Biochemist: The target is Transcription regulator PadR N-terminal domain-containing protein, and its site mixes tyrosine rings, charged side chains and exposed loop backbone. How does a nanobody cover such a surface without burying polar groups that would be better off in water?

The target sequence is: MVAPDEPRSGISQLRRGVLQFCVLAQLRDREKYAYELVRELCDAHGLVTSEGTIYPLLSRLRKDEWVSSFLRESEVGPARRYYTLTSAGRQALEKFTSDWAQFRTAVDKLLDNEEDHR

The starting nanobody is: EVQLVESGGGVVQPGRSLRLSCAASGFTISMYLMHWVRQAPGKGLEWIGNIEPEGDTSYNPSLKSLVTISRDDSTNTLYLQMNSLRAEDTAIYYCAKIDHISGPVVTPGPNDYWGKGTLVTVSS

Predicted complex (target, then binder):
């Protein structure tokens, strides 16, 4: 049995809850295909380890109309499906960014409650 | 416990058709990008084509008119239909779960899963 990051860990559950918005953030500036998203999110602090994490998430984001996709043919290799941020997705990302800032500040305050500031 | 088991290979005469199967276990193939790849004697790994989770397929342009990839989600099985087989189609055929292929020649990566392959020999 593969024993990944221990599915019951608090950080693992938090990662799963924010990952969709991390995907939206990586699409902010240009379209990308799934492997690019996996590599970028993996390189950014181990948020994703495989396509198996990203594909169900992309499917959900498409159903919510936060991303759209198109197929790009290649003369030399596999055709690739690229994902792009929709207007609705951009709005969702902006709201999450604001909500996250407030959430992060509140949590950090509670977790950084060292005795020397009381 | 990811396993991919190819079958359907054998000796076949030129001009005939052959369908290869790949039974997958330990994961759901419809959630991943799945590929067929072949290796002719003395040659590198040549990408044949793939099927996306959504069902769209794409193919190596040099093989596009000769092959068809399909998937049966109820049996978790991937298929490769090959038509009008030629002697140069003699190869070991692999199904594979590969995150990224950049061109028609495949370089295996550490997160790839490969079957053991099934040999197809096209001979008169």
């Amino acid at each position: 049995m593969v024993a990944p990051d221990e599915p019951r860990s608090g950080i693992s559950q938090l990662r799963r809850g924010v990952l969709q918005f991390c995907v939206l953030a990586q699409l902010r500036d240009r379209e990308k295909y799934a492997y690019e998203l996996v590599r970028e999110l993996c390189d950014a602090h181990g948020l994703v380890t495989s396509e198996g994490t990203i594909y169900p998430l992309l499917s959900r984001l498409r159903k919510d109309e936060w991303v759209s996709s198109f197929l790009r043919e290649s003369e030399v290799g596999p055709a690739r499906r690229y994902y792009t941020l929709t207007s609705a997705g951009r709005q969702a990302l902006e709201k999450f960014t604001s909500d996250w800032a407030q959430f992060r500040t509140a949590v950090d305050k509670l977790l950084d409650n060292e005795e020397d500031h009381r | 416990e990811v396993q991919l088991v190819e079958s359907g290979g054998g000796v076949v005469q030129p001009g005939r058709s052959l369908r290869l199967s790949c039974a997958a276990s330990g994961f759901t193939i419809s959630m991943y990008l799945m590929h067929w790849v072949r290796q002719a004697p003395g040659k590198g790994l040549e990408w044949i084509g793939n099927i996306e989770p959504e069902g769209d397929t794409s193919y190596n342009p040099s093989l596009k008119s000769l092959v068809t990839i399909s998937r049966d989600d109820s049996t978790n099985t991937l298929y490769l239909q090959m038509n009008s087989l030629r002697a140069e189609d003699t190869a070991i055929y692999y199904c594979a779960k590969i995150d990224h292929i950049s061109g028609p020649v495949v370089t295996p990566g550490p997160n790839d899963y490969w079957g053991k392959g099934t040999l197809v020999t096209v001979s008169s």

Structural biologist: We can compare changes round by round against the parent sequence, meaning the best design so far. The structures are computed, so every effect on binding is a prediction rather than a measurement. Numbering runs sequentially along each chain, with no antibody scheme.

Biochemist: What happens with D99M and I101F together in the binder's CDR3?

Structural biologist: Predicted binding is greatly reduced, and the nanobody has no reliable placement. In the parent sequence, D99 lies against target Y35 and the like-charged E51, while I101 touches target P78. The larger side chains may fit poorly, but neither can be blamed alone.

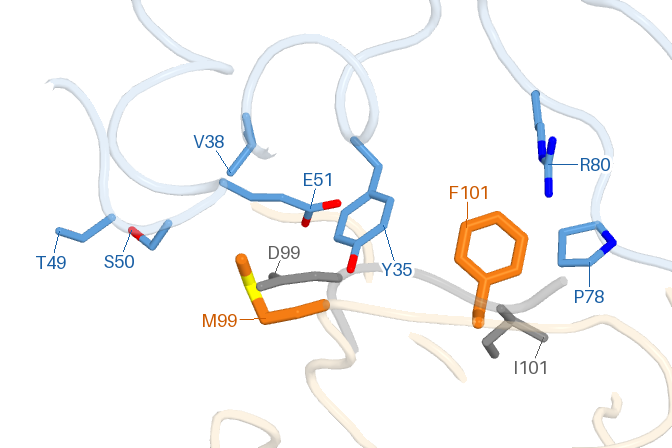
D99M and I101F overlaid on the parent pose near target Y35, E51 and P78, with old side chains gray, new ones orange and target residues blue. The close-ups each come from a single predicted structure, whose polar contacts are dashed; only those that persist from model to model count as bonds in the text.

Biochemist: And P104V, further along CDR3?

Structural biologist: Predicted binding is essentially unchanged, so proline stays. Valine trades proline's packing against target V76 for a hydrogen bond between their backbones, and binder D99 loses contact with target Y35. The gains and losses may cancel.

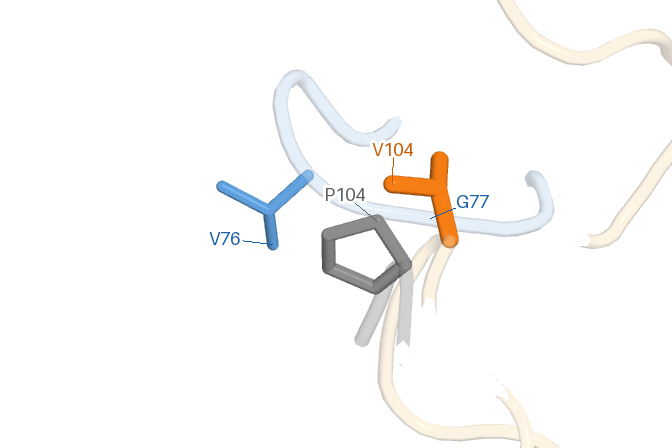
P104V beside target V76 and G77.

Biochemist: What about P104Y?

Structural biologist: The modelled interaction gets stronger, and P104Y enters the parent sequence. Tyrosine makes the same backbone bond, but also rests against target V76, G77 and P78 and hydrogen-bonds to the G77 backbone. Binder W47 loses its G77 contact. Since valine brings no gain, tyrosine's broader coverage of this loop probably makes the difference.

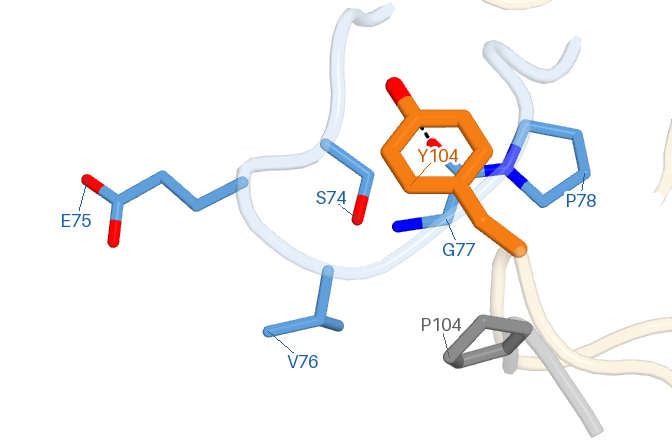
P104Y with the target loop from S74 to P78.

Biochemist: How does H100L in CDR3 fare?

Structural biologist: Predicted binding falls sharply, with no dependable pose. Histidine contacts target Y33 and Y35 and hydrogen-bonds to Y33. Leucine offers neither a flat ring nor polar side-chain atoms, which may be why it cannot substitute.

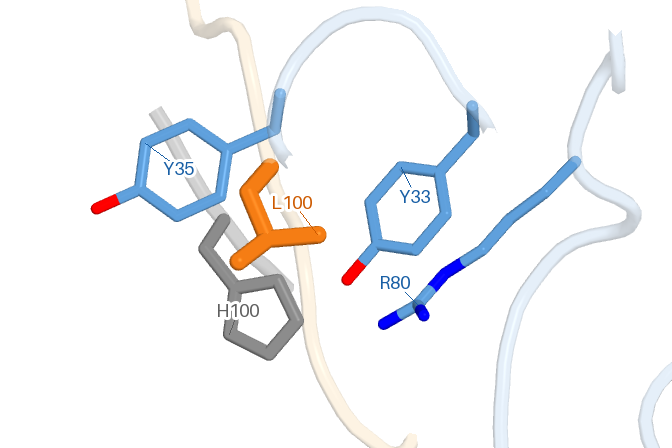
H100L near target Y33, Y35 and R80.

Biochemist: Suppose E52W in CDR2 comes with S102E in CDR3.

Structural biologist: Predicted binding is improved, and both are carried forward. Position 52 gives up a salt bridge to target R81, but tryptophan spreads across L71, A79, R80 and R81. At 102, a serine that only grazes the target becomes a glutamate paired with R80. Binder E54 also gains contact with target R62 and R81, including a salt bridge to R81 that may replace the lost one. This round cannot divide the credit between the changes.

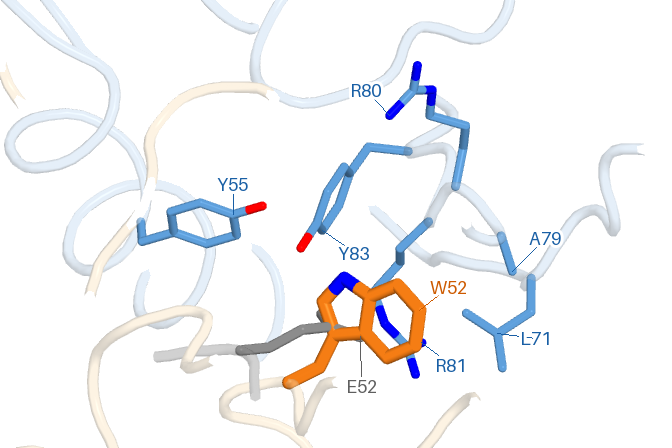
E52W among target L71, A79, R80 and R81.

Biochemist: What does I98H do, near the base of CDR3?

Structural biologist: It makes the modelled interaction much weaker and leaves the binding pose uncertain. I98 has no consistent target contact, so contacts do not explain this. An effect on the loop's shape is possible.

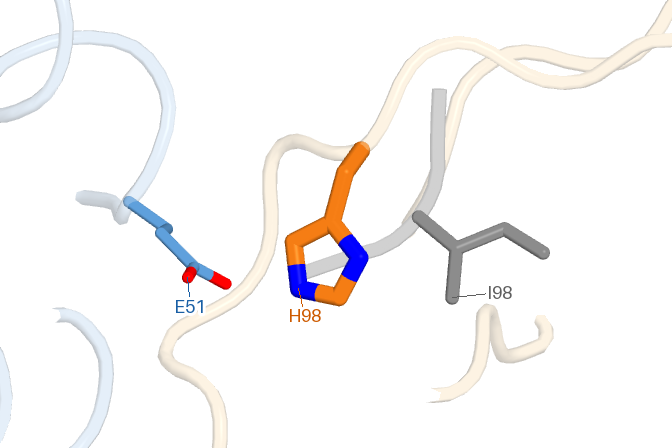
I98H overlaid on the parent pose, with target E51.

Biochemist: And L33G in CDR1?

Structural biologist: Predicted binding is greatly reduced. Leucine leans against Y55 on a target helix, which glycine hardly reaches. Binder Y32 picks up contact with Y55, apparently without compensating. Removing the side chain probably leaves a gap and may loosen CDR1.

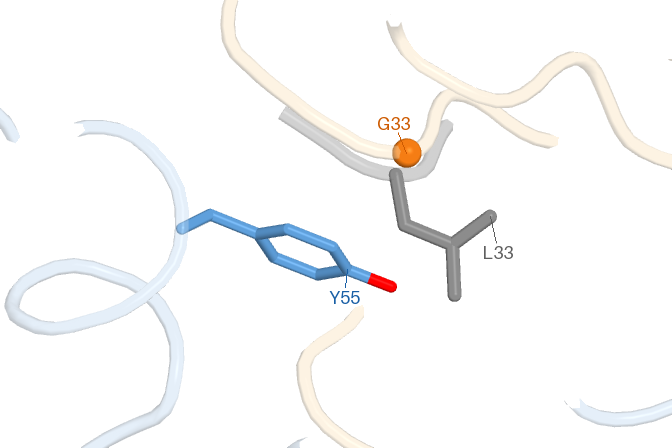
L33G beside target Y55.

Biochemist: Staying in CDR1, what about M31V?

Structural biologist: The modelled interaction is about as strong as before, and methionine stays. Both residues touch target P56, suggesting that a shorter nonpolar side chain suffices there.

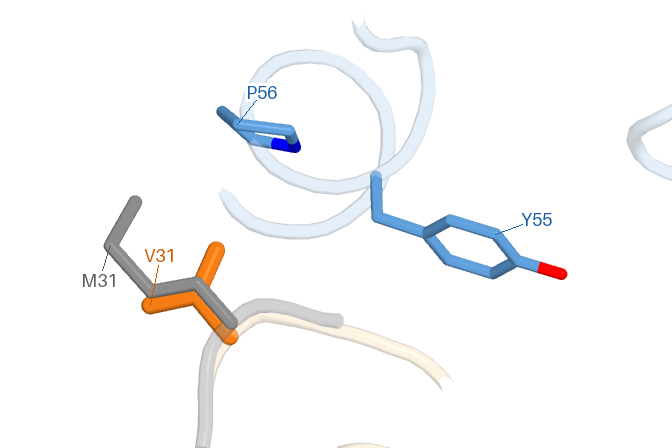
M31V with target Y55 and P56.

Biochemist: What follows from I101V in CDR3?

Structural biologist: Predicted binding is effectively unchanged. Valine keeps the contact with target P78, so isoleucine's extra carbon seems to add little. The parent sequence retains I101.

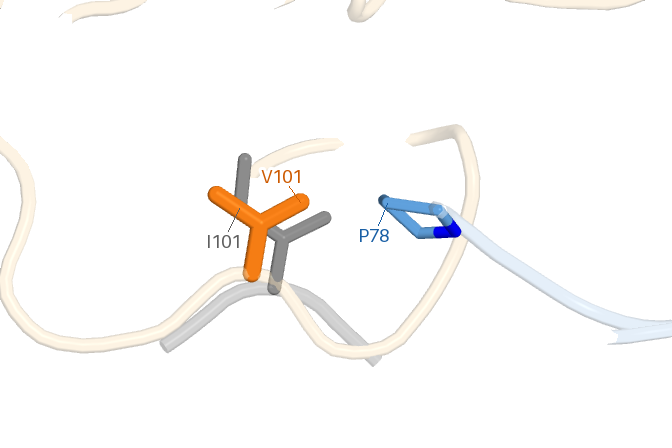
I101V beside target P78.

Biochemist: Back at position 98, how does I98K compare?

Structural biologist: It leaves predicted binding about the same and is not kept. Like isoleucine, lysine makes no lasting target contact. The position evidently tolerates a charge, so histidine's problem may be its rigid ring, though that is only an inference.

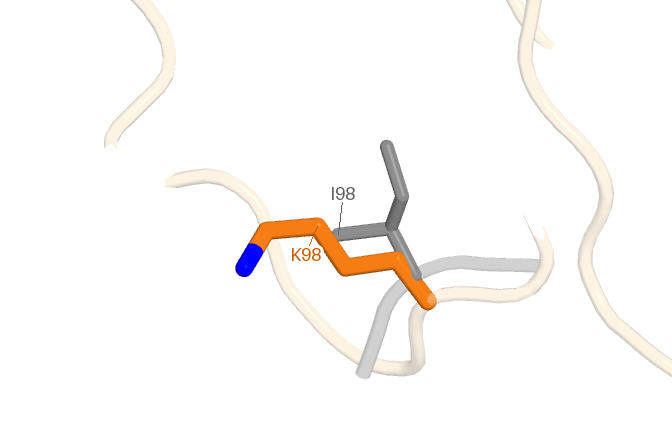
I98K, with no target residue close enough to draw.

Biochemist: What about S58F in CDR2?

Structural biologist: The modelled interaction gets far weaker. Serine only brushes target A79. Phenylalanine reaches target L71, but binder W52 loses its contacts with L71, A79 and R80. The rings appear to compete for space, so the new contact comes at a neighbour's expense.

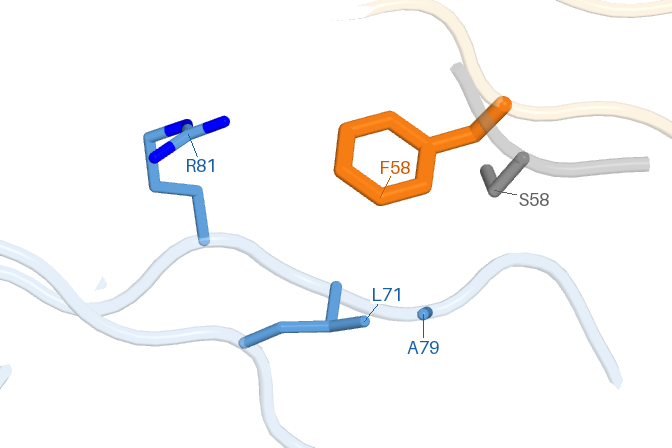
S58F near target L71, A79 and R81.

Biochemist: And W52L in the same loop?

Structural biologist: Predicted binding is reduced. Of tryptophan's target partners, leucine keeps only R81. Binder E54 loses its R81 salt bridge and its packing against R62, and binder L33 loses target Y55. New contacts, including a hydrogen bond from binder S58 to the target A79 backbone, do not make up the difference. Leucine is probably too small to span this patch.

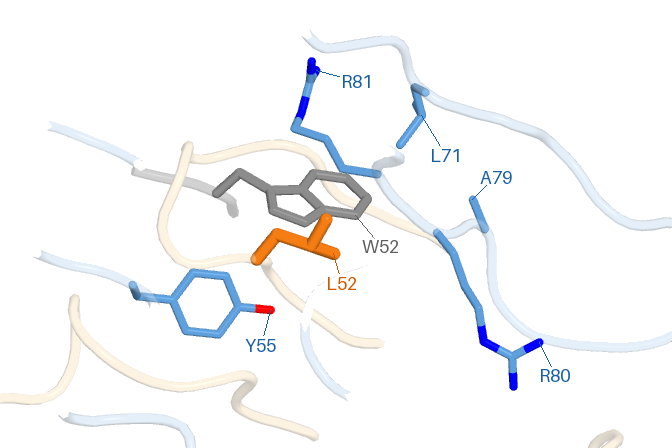
W52L with target Y55, L71, A79, R80 and R81.

Biochemist: What does D99L do in CDR3?

Structural biologist: Predicted binding is improved, and leucine joins the parent sequence. Aspartate holds a negative charge against target E51. Leucine still touches E51 and also fits against Y35, V38 and Y55 on the target's helices. Relief of repulsion and added nonpolar contact both plausibly contribute.

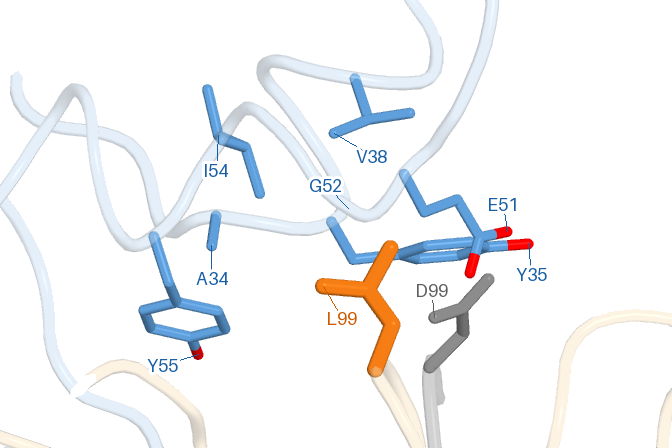
D99L among target Y35, V38, E51 and Y55.

Biochemist: With L99 in place, how does S58F behave?

Structural biologist: Predicted binding again drops steeply. Phenylalanine swaps serine's glancing contact with target A79 for one with L71, and binder W52 again loses L71, A79 and R80. A new hydrogen bond from the L99 backbone to target Y55 does not offset this. The repetition supports local crowding as the cause.

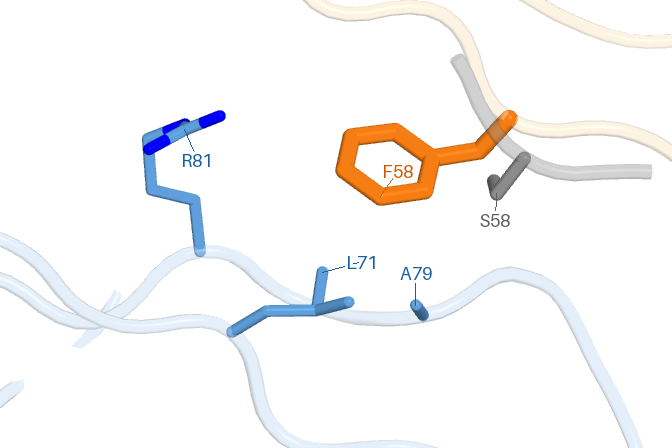
S58F with target L71, A79 and R81.

Biochemist: What about L99W together with Y104R in CDR3?

Structural biologist: The modelled interaction gets weaker. Tryptophan keeps target Y35, V38 and E51 but loses Y55. Arginine makes a backbone-to-backbone hydrogen bond with target V76, while tyrosine's packing against V76 and G77 and its bond to G77 disappear. Binder H100 also stops resting against target Y33. Either change, or both, could be responsible.

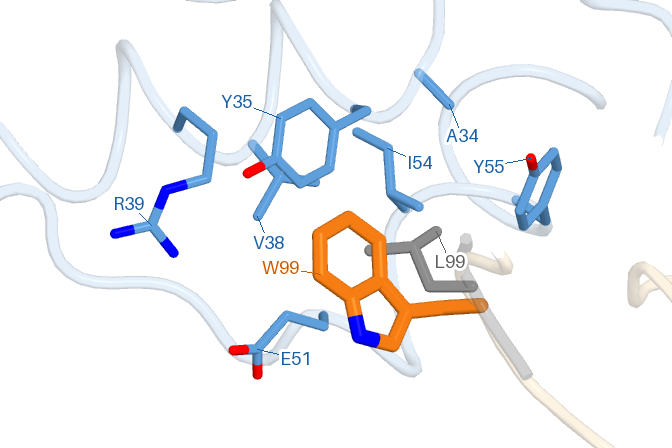
L99W near target Y35, V38, E51 and Y55.

Biochemist: How does W52F fare in CDR2?

Structural biologist: Predicted binding is roughly unchanged, so tryptophan stays. Phenylalanine holds target L71 and R81 while giving up A79 and R80. Set beside leucine, this suggests that an aromatic ring spanning L71 and R81 supplies most of what is needed.

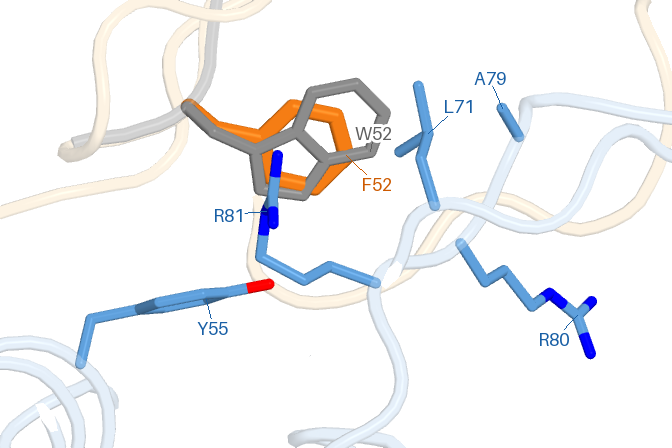
W52F beside target L71, A79, R80 and R81.

Biochemist: And L99G in CDR3?

Structural biologist: Predicted binding is reduced, so leucine stays. Glycine scarcely meets target Y35 and E51 and loses V38 and Y55, while binder E54 loses a hydrogen bond to target Y83. Glycine is uncharged too, so leucine's value probably includes filling space as well as avoiding repulsion.

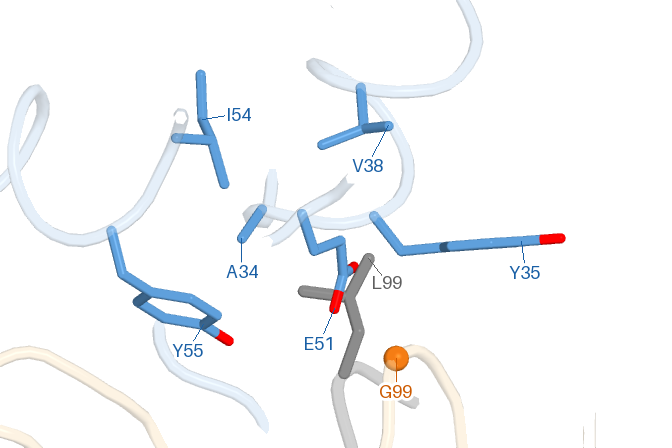
L99G with target Y35, V38, E51 and Y55.

Biochemist: Which design comes out best overall?

Structural biologist: The one carrying E52W, D99L, S102E and P104Y. Its predicted binding is greatly improved over the start, and its interface is modelled with confidence.

Its sequence is: EVQLVESGGGVVQPGRSLRLSCAASGFTISMYLMHWVRQAPGKGLEWIGNIWPEGDTSYNPSLKSLVTISRDDSTNTLYLQMNSLRAEDTAIYYCAKILHIEGYVVTPGPNDYWGKGTLVTVSS

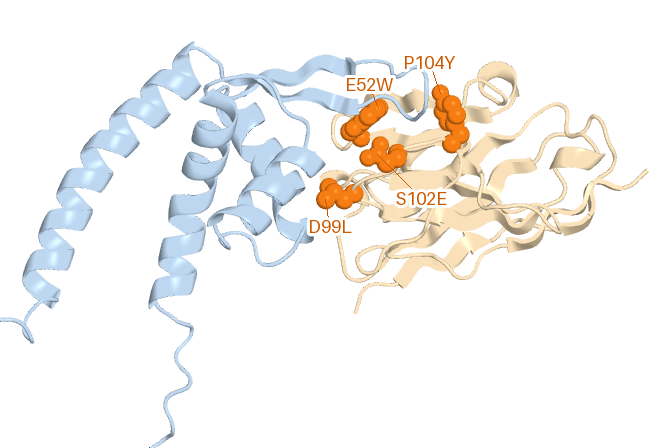
The whole final complex, with the target pale blue, the binder pale orange and side chains that differ from the start as orange spheres.

Biochemist: So what does this target want from a binder?

Structural biologist: The predictions favor nonpolar side chains against its helices: leucine at binder position 99 among target Y35, V38, E51 and Y55, and leucine at 33 against Y55. They favor rings elsewhere, with histidine at 100 against target Y33 and Y35, tryptophan or phenylalanine at 52 across L71 and R81, and tyrosine at 104 along V76 and G77.

Binder acids meet the target's arginines, E54 with R62 and R81, D56 with R81 and E102 with R80, although no round isolates their contributions. Modest nonpolar residues suffice at 31 and 101, against the target's prolines.

The predictions argue against aspartate at 99 beside target E51, glycine at 33 or 99, leucine at 52 or 100, histidine at 98, and a bulky ring at 58 that competes with W52.